The target was YoeB from Spirosoma, a putative mRNA interferase, with this sequence: MRTTRIQPEALEHLSEWATYEPKLLKRIFRILEECCRTPFEGIGKPEALKGDKRGLWSRRITDEHRIVYDVTDSEIIVHALKGHYED

The site covered two helices and the edge of a neighboring strand. The starting design was a 65-residue minibinder, two helices joined by a loop: ERISRRELLERLQRKFREFMEANSENFEAFLNDDDGSDSEADVRFLRAFAEFMREMLEELKAAEQ

Predicted complex (target, then binder):
């Protein structure tokens, strides 16, 4: 089972959610726990990103926010936990 | 004293892992509780986690000075 690594931008997002939107935090951790077991399937409609984010994956936290992450053999590397962009 | 950004990020990741391990029972209670509840388990984990995250970000910001 993989472990998580939280990058600086995502650390800022986590702190914000812990302070202002704790319900999002609970969903985020449920998704991340699942990512560690099944990185490409499960909650939040996992989707491979394209373009300048190619190689990364996205799962939906809400309509407005996504988890953006990379998958290695041993880690889930979390790049963002807030926002999304229409492409 | 200064450390490299790589060393700082590795230290922060280690602190994050250690926090989650030390609080694993509270974290599991938080995850398994009803999302709409203001239970004691939710409050206990969230307060500790928010304080921990603030300290992590202060450490990250201080190193960027």
């Amino acid at each position: 089972m993989r472990t998580t690594r939280i990058q600086p931008e995502a650390l800022e997002h986590l702190s914000e959610w812990a302070t202002y939107e704790p319900k999002l935090l609970k969903r985020i951790f449920r998704i991340l726990e699942e990512c560690c077991r099944t990185p490409f399937e499960g909650i939040g409609k996992p989707e491979a990103l394209k373009g300048d984010k190619r190689g990364l994956w996205s799962r939906r936290i809400t309509d407005e926010h996504r988890i953006v992450y990379d998958v290695t053999d041993s880690e889930i590397i979390v790049h963002a936990l807030k926002g999304h962009y229409e492409d | 004293e200064r450390i490299s950004r790589r060393e700082l990020l590795e230290r922060l990741q280690r602190k994050f892992r250690e926090f989650m391990e030390a609080n694993s029972e509270n974290f599991e209670a938080f995850l398994n509780d009803d999302d709409g509840s203001d239970s004691e388990a939710d409050v206990r984990f969230l307060r500790a986690f928010a304080e921990f995250m603030r300290e992590m970000l202060e450490e990250l910001k201080a190193a960027e000075q």

On the target, Ile6, Leu11, Leu14, Ala18, Leu25 and Phe29 formed a nonpolar patch bordered by the charges of Arg5, Glu12, Lys26, Arg30 and Glu33. All structures and binding effects described here were predicted by computer, and none was measured. Each round mutated the reference, the best design up to that point, and mutations were carried forward only when the variant became the new reference.

Round 1 put glutamate in place of Leu31 and tryptophan in place of Asp35, and predicted affinity was essentially unchanged. At the end of the first helix, position 31 lost its backbone hydrogen bond to target Arg30. The loop tryptophan lay against target Lys23, Leu25 and Lys26 and bonded to the backbone of Pro22, but the binder shifted and lost backbone bonds to Lys26. Gains and losses may have canceled.

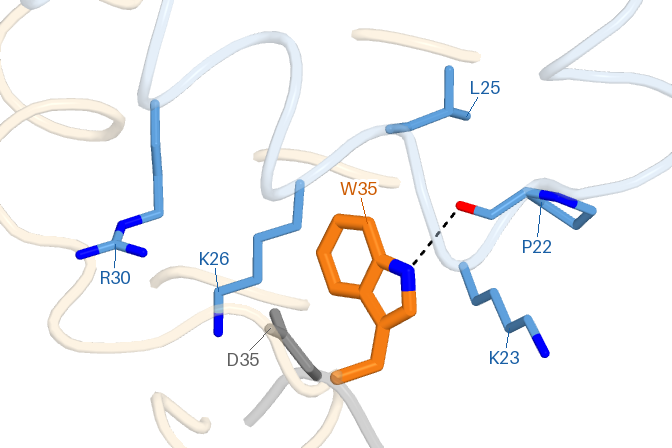
Tryptophan (orange) in place of Asp35 (gray), with target Pro22, Lys23, Leu25, Lys26 and Arg30 in blue. The close-ups each come from a single predicted structure, whose polar contacts are dashed; some don't hold up in repeat predictions, and the text doesn't count them.

In round 2, asparagine in place of Gln13 increased predicted affinity and gave a new reference. From the first helix, glutamine had hydrogen-bonded to the backbone of target Thr4 and Ile6. Asparagine kept only the Ile6 bond but rested against both Arg5 and Ile6 of that strand. The shorter amide may have fitted the strand edge more snugly, with less flexibility to lose on binding.

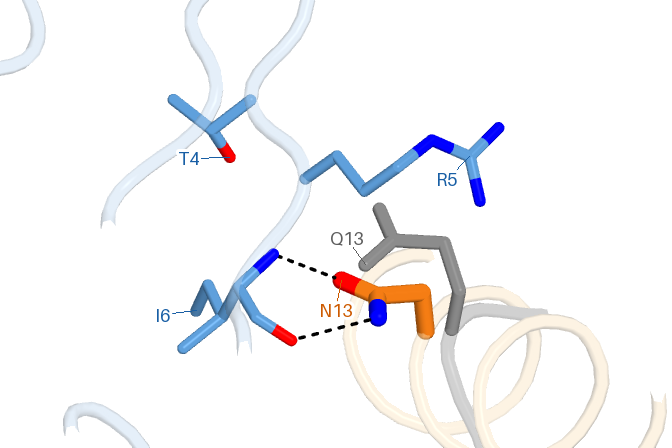
Asparagine in place of Gln13, with target Thr4, Arg5 and Ile6.

Round 3 combined threonine in place of Phe30, isoleucine in place of Gly36, and phenylalanine in place of both Leu57 and Leu60. The predicted loss was large. Phe30 had covered target Leu25 and Lys26, whereas threonine held no lasting contact. The new rings on the second helix lost the leucines' contacts with target Glu12 and Pro8, and although Ile36 reached target Lys23, the binder had moved. Lost packing at both ends of the site probably contributed, but no single mutation could be blamed.

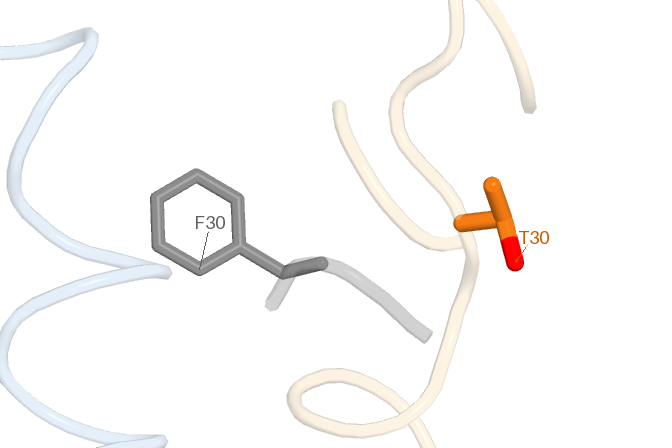
Threonine in place of Phe30, with the old binder overlaid on the new pose and no target residue near enough to draw.

With valine in place of Leu46 and glutamate in place of Arg54, round 4 left predicted binding about level. On the second helix, valine met target Pro22 as leucine had, and position 54 only grazed the target with either charge, which may explain the tolerance.

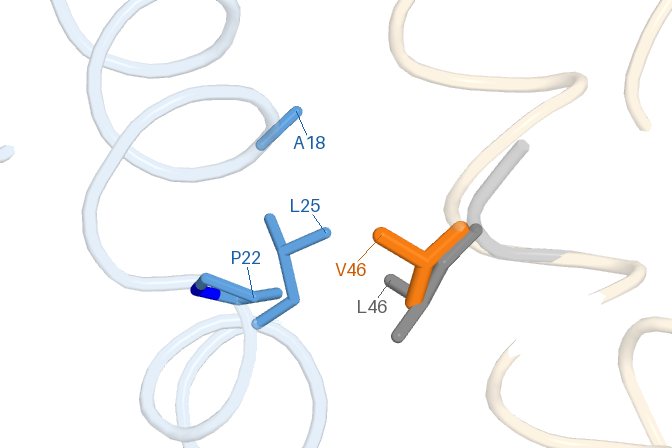
Valine in place of Leu46, with target Ala18, Pro22 and Leu25.

The round 5 variant, with serine in place of Asp33 and valine in place of Leu57, was predicted to bind more tightly and became the reference. In the loop, serine kept the backbone hydrogen bond to target Lys26 and added one from its hydroxyl, while the salt bridge to target Arg30 passed from binder Asp34 to Asp35. Valine sat against target Glu12 as leucine had. The contacts pointed toward the loop, though neither mutation was tested alone.

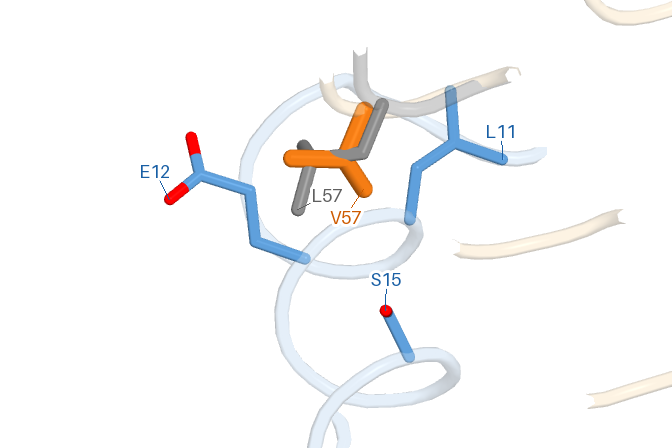
Valine in place of Leu57, with target Leu11, Glu12 and Ser15.

Round 6 introduced phenylalanine in place of Leu9 and glycine in place of Asn13, and predicted affinity decreased sharply. Position 9 still lay on target Pro8, but glycine gave up the contact with target Arg5 and the bond to the Ile6 backbone. Losing that anchor was a plausible cause, and glycine also tends to destabilize helices.

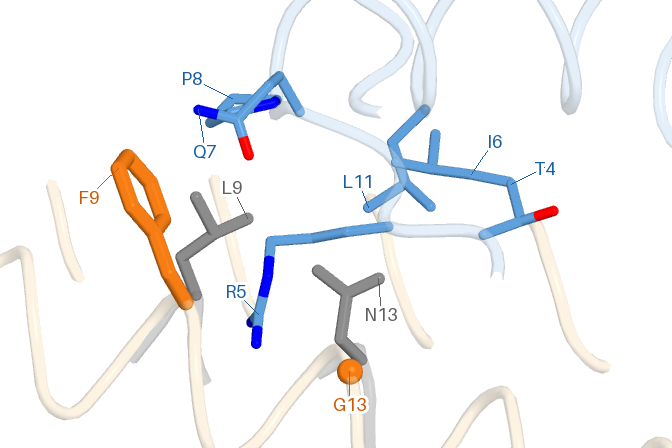
Phenylalanine in place of Leu9 and glycine in place of Asn13, with target Thr4 through Pro8 and Leu11.

Round 7 brought arginine in place of Glu28, valine in place of Leu31, arginine in place of Lys61 and tyrosine in place of Ala63. The predicted effect was positive, and all four entered the reference. Arg28 formed a salt bridge with target Glu33, where glutamate had made no stable contact, and Arg61 formed one with target Glu12, which lysine had only brushed. Val31 kept the backbone bond to target Arg30 but lost leucine's packing against Phe29 and Glu33, while Tyr63 stayed off the target. Charge pairing at opposite ends of the site was the likeliest explanation, though it was not isolated.

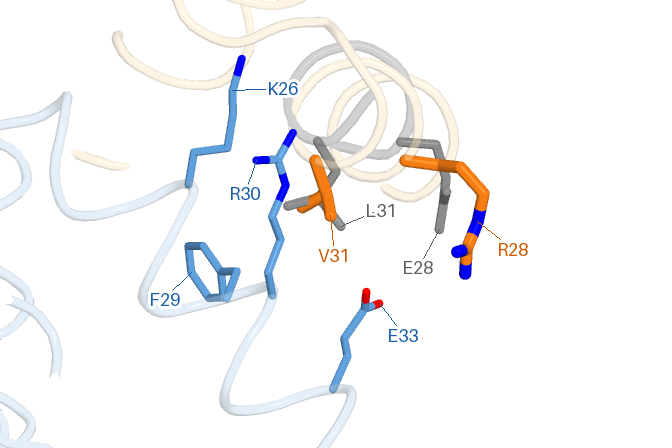
Valine in place of Leu31 and arginine in place of Glu28, with target Lys26, Phe29, Arg30 and Glu33.

Round 8 tested alanine in place of Ser33, threonine in place of Asp34, glutamate in place of Asp42 and glycine in place of Glu64, with no clear predicted gain or loss. The loop lost hydrogen bonds to target Lys26 and its salt bridge to Arg30, but binder Glu42 still paired with that lysine. Removing Glu64 relieved a like-charge approach to target Glu12, which, with some new nonpolar contacts, may have compensated.

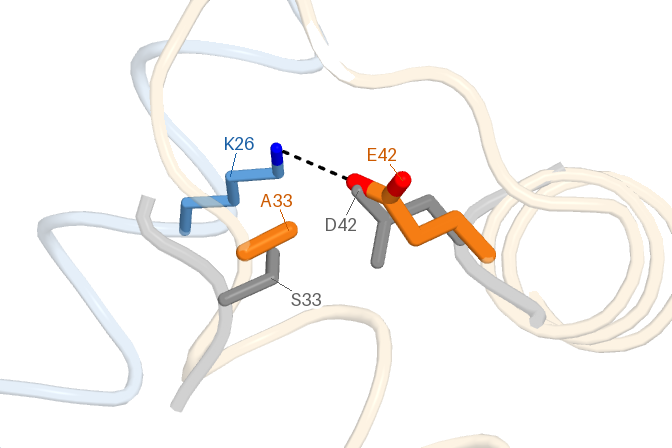
Alanine in place of Ser33 and glutamate in place of Asp42, with target Lys26.

In round 9, the binder received lysine in place of Arg5, methionine in place of Phe16, asparagine in place of Met53 and glycine in place of Arg61. The set was expected to hurt binding. Phe16 had rested on target Ile6 and Leu14, whereas methionine hardly reached the patch. Asn53 bonded to the backbone of target Leu11 but gave up methionine's packing against Leu11 and Leu14. Glycine removed the bridge to target Glu12, and Lys5 stayed peripheral. Poorer nonpolar coverage and the missing charge pair could both have mattered.

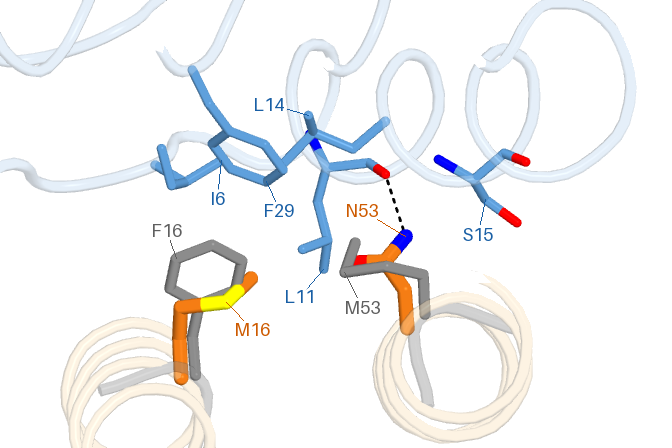
Asparagine in place of Met53 and methionine in place of Phe16, with target Ile6, Leu11, Leu14, Ser15 and Phe29.

Tyrosine in place of Phe27, in round 10, made little difference to predicted affinity. The ring stayed against target Phe29 and Glu33, and its hydroxyl added a hydrogen bond to Glu33. Such a bond at the rim may do little more than replace one with water.

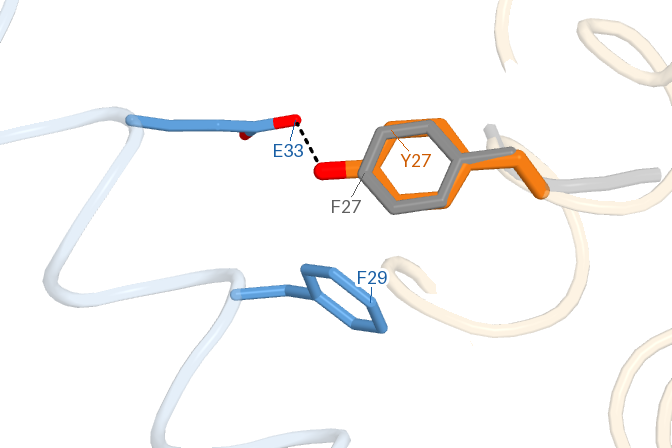
Tyrosine in place of Phe27, with target Phe29 and Glu33.

Round 11 put isoleucine in place of Met20, and the predicted effect was neutral. The shorter side chain no longer reached target Phe29, but binder Phe30 and Val31 came into contact with that ring, perhaps making up the difference.

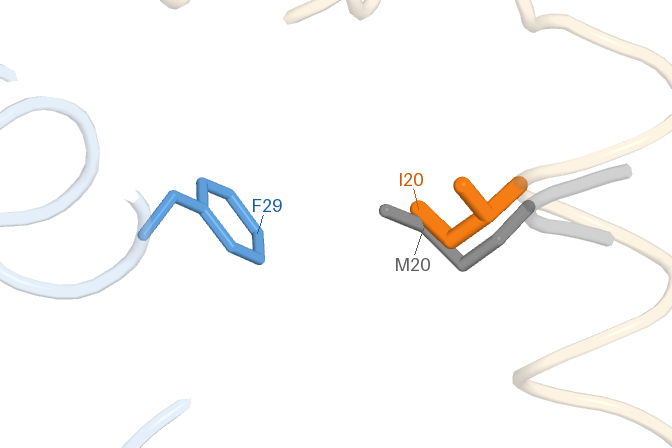
Isoleucine in place of Met20, with target Phe29.

For round 12, the binder carried isoleucine in place of Arg5 and glycine in place of Asn13, and it was predicted to bind more weakly. The arginine had only skimmed target Pro8, whereas glycine again removed the hold on target Arg5 and Ile6. Two losses sharing Gly13 strengthened the case for that anchor, although each involved another mutation.

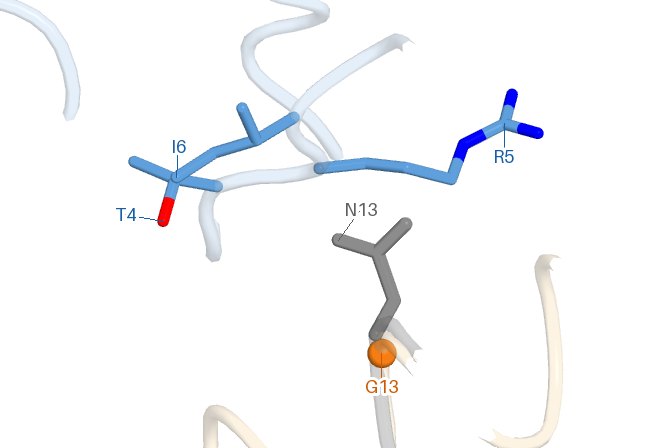
Glycine in place of Asn13, with target Thr4, Arg5 and Ile6.

Round 13 used tyrosine in place of Phe27, isoleucine in place of Leu46, phenylalanine in place of Met53 and glutamate in place of Arg54. Predicted affinity decreased. Ile46 still met target Pro22, and Phe53 met target Leu11, Leu14 and Ser15 as methionine had, so their contacts did not explain the loss. Tyr27 and Glu54 had both appeared in neutral variants. Binder Phe16 did trade target Leu14 for Phe29, possibly because the rigid ring at position 53 crowded it.

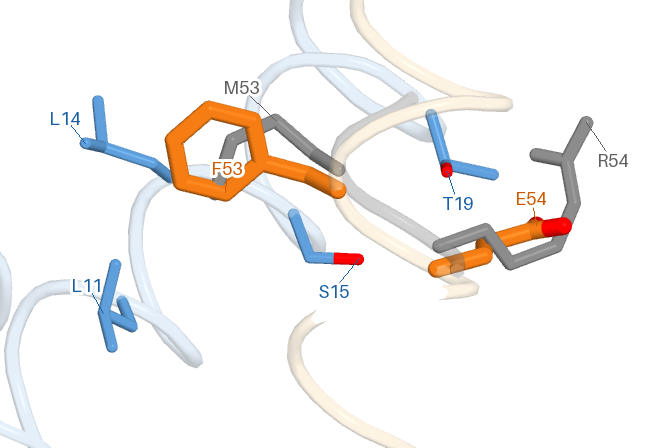
Phenylalanine in place of Met53 and glutamate in place of Arg54, with target Leu11, Leu14, Ser15 and Thr19.

In round 14, asparagine in place of Asp34 left predicted affinity about where it was. This loop residue bonded to target Lys26 through its backbone before and after, so its charge appeared dispensable.

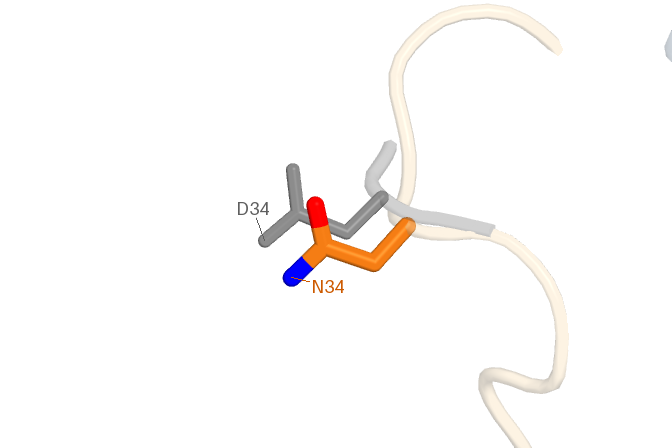
Asparagine in place of Asp34, with no target residue close enough to show.

Round 15 combined aspartate in place of Asn13, phenylalanine in place of Arg17, leucine in place of Phe30 and glutamate in place of Asp34, for a predicted loss. Asp13 gained a salt bridge to target Arg5 but, lacking the amide's hydrogen donor, lost the bond to the Ile6 backbone. Leu30 touched target Lys26 and Phe29 but left Leu25, and binder Asp42 lost its bridge to Lys26. Position 17 lost only a glancing contact, and Glu34 kept its backbone bond, leaving positions 13 and 30 as the main suspects.

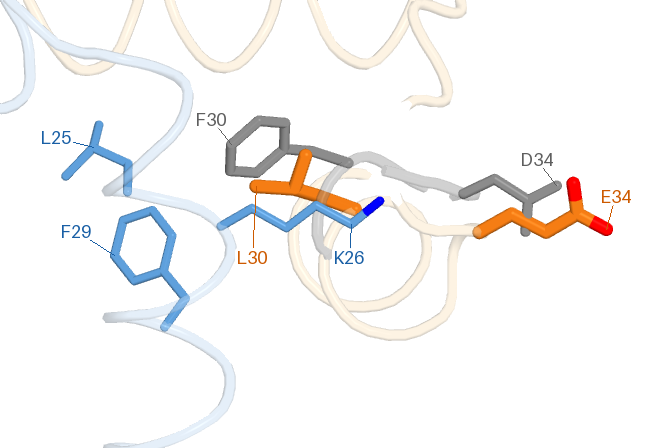
Leucine in place of Phe30 and glutamate in place of Asp34, with target Leu25, Lys26 and Phe29.

With glutamate in place of Asn32, the round 16 variant was predicted to bind about as well as the reference. Both side chains, at the end of the first helix, only brushed target Arg30, and the added charge formed no salt bridge.

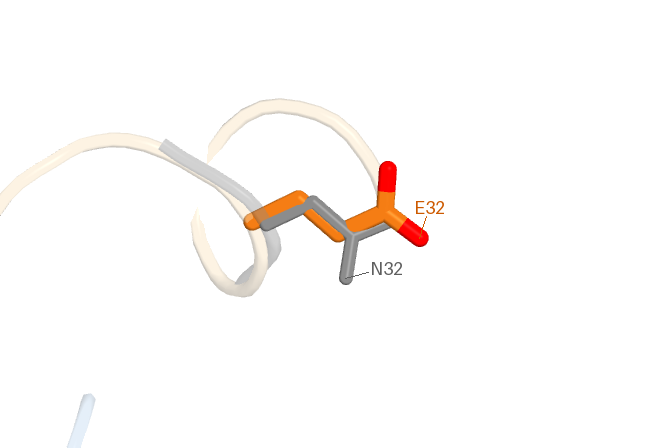
Glutamate in place of Asn32, with no target residue within drawing range.

Round 17 tried isoleucine in place of Val57, and predicted affinity held steady. The extra carbon added target Leu11 to the contacts with Glu12 and Ser15, apparently to little effect, perhaps because binder Met53 already covered that leucine.

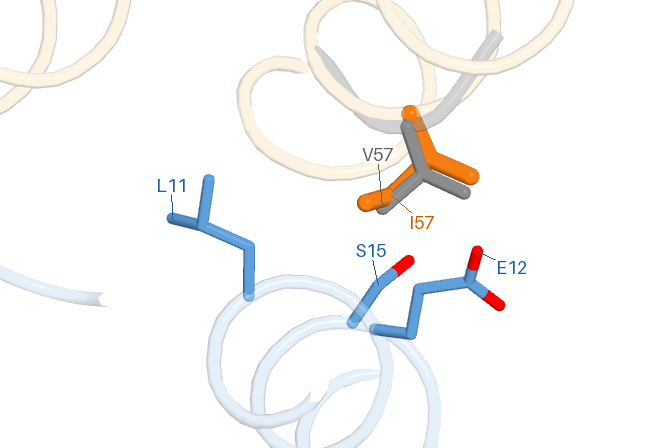
Isoleucine in place of Val57, with target Leu11, Glu12 and Ser15.

In round 18, valine in place of Leu9 and isoleucine in place of Met20 were expected neither to help nor to hurt. Valine preserved the contact with target Pro8. Ile20 again fell short of target Phe29 while binder Phe30 picked it up, suggesting that neighbors could share this role.

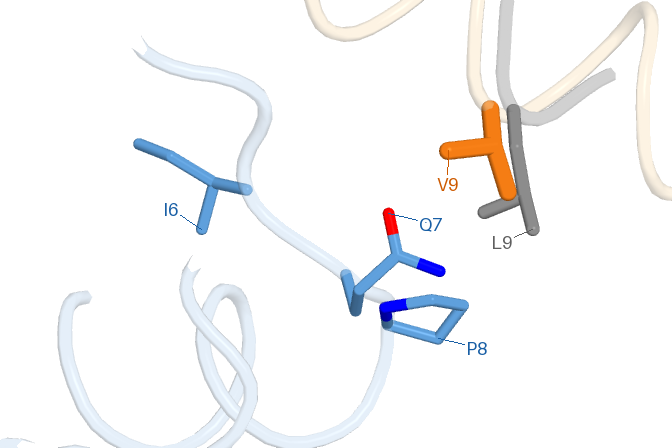
Valine in place of Leu9, with target Ile6, Gln7 and Pro8.

Round 19 put aspartate in place of Arg6 and serine in place of Glu10, with no appreciable change in predicted binding. Neither of these first-helix positions engaged the target before or after.

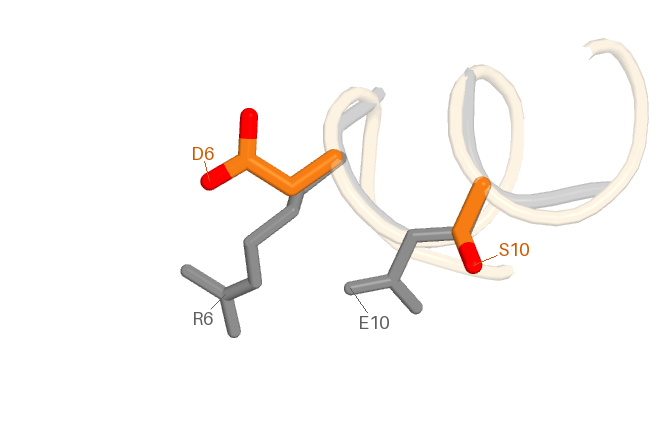
Serine in place of Glu10 and aspartate in place of Arg6, with no target residue near enough to appear.

The best design was the round 7 variant, with a confidently modelled interface and a large predicted gain over the start. It carried Asn13, Arg28, Val31, Ser33, Val57, Arg61 and Tyr63: ERISRRELLERLNRKFREFMEANSENFRAFVNSDDGSDSEADVRFLRAFAEFMREMVEELRAYEQ

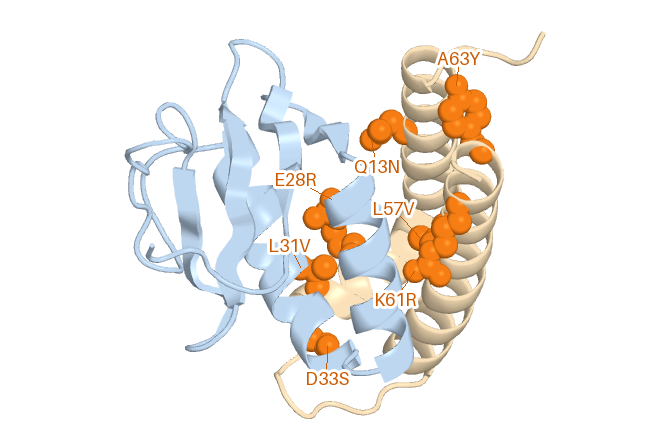
The whole final complex, with the target pale blue, the binder pale orange and the side chains that differ from the start as orange spheres.

Overall, the predictions favored a nonpolar center held by polar contacts around its rim. In the center, binder Phe16 lay on target Ile6 and Leu14, Phe30 on target Leu25 and Lys26, Phe49 (never mutated) on target Ala18, Leu25 and Phe29, and the flexible Met53 on target Leu11 and Leu14. The clearest single preference was asparagine at position 13, bonded to the backbone of target Ile6. The favored combinations also placed arginines at 28 and 61 opposite target Glu33 and Glu12, and serine at 33 and an acid at 42 beside target Lys26. Binder positions 9, 20, 46 and 57 accepted other aliphatic side chains, and 27 accepted tyrosine.

The predictions disfavored combinations that put glycine or aspartate at 13, removed the ring at 16 or 30, put asparagine or phenylalanine at 53, or introduced phenylalanine at 9, 57 or 60. An extra hydrogen bond at the rim, or a charge without a close partner, generally brought no predicted gain.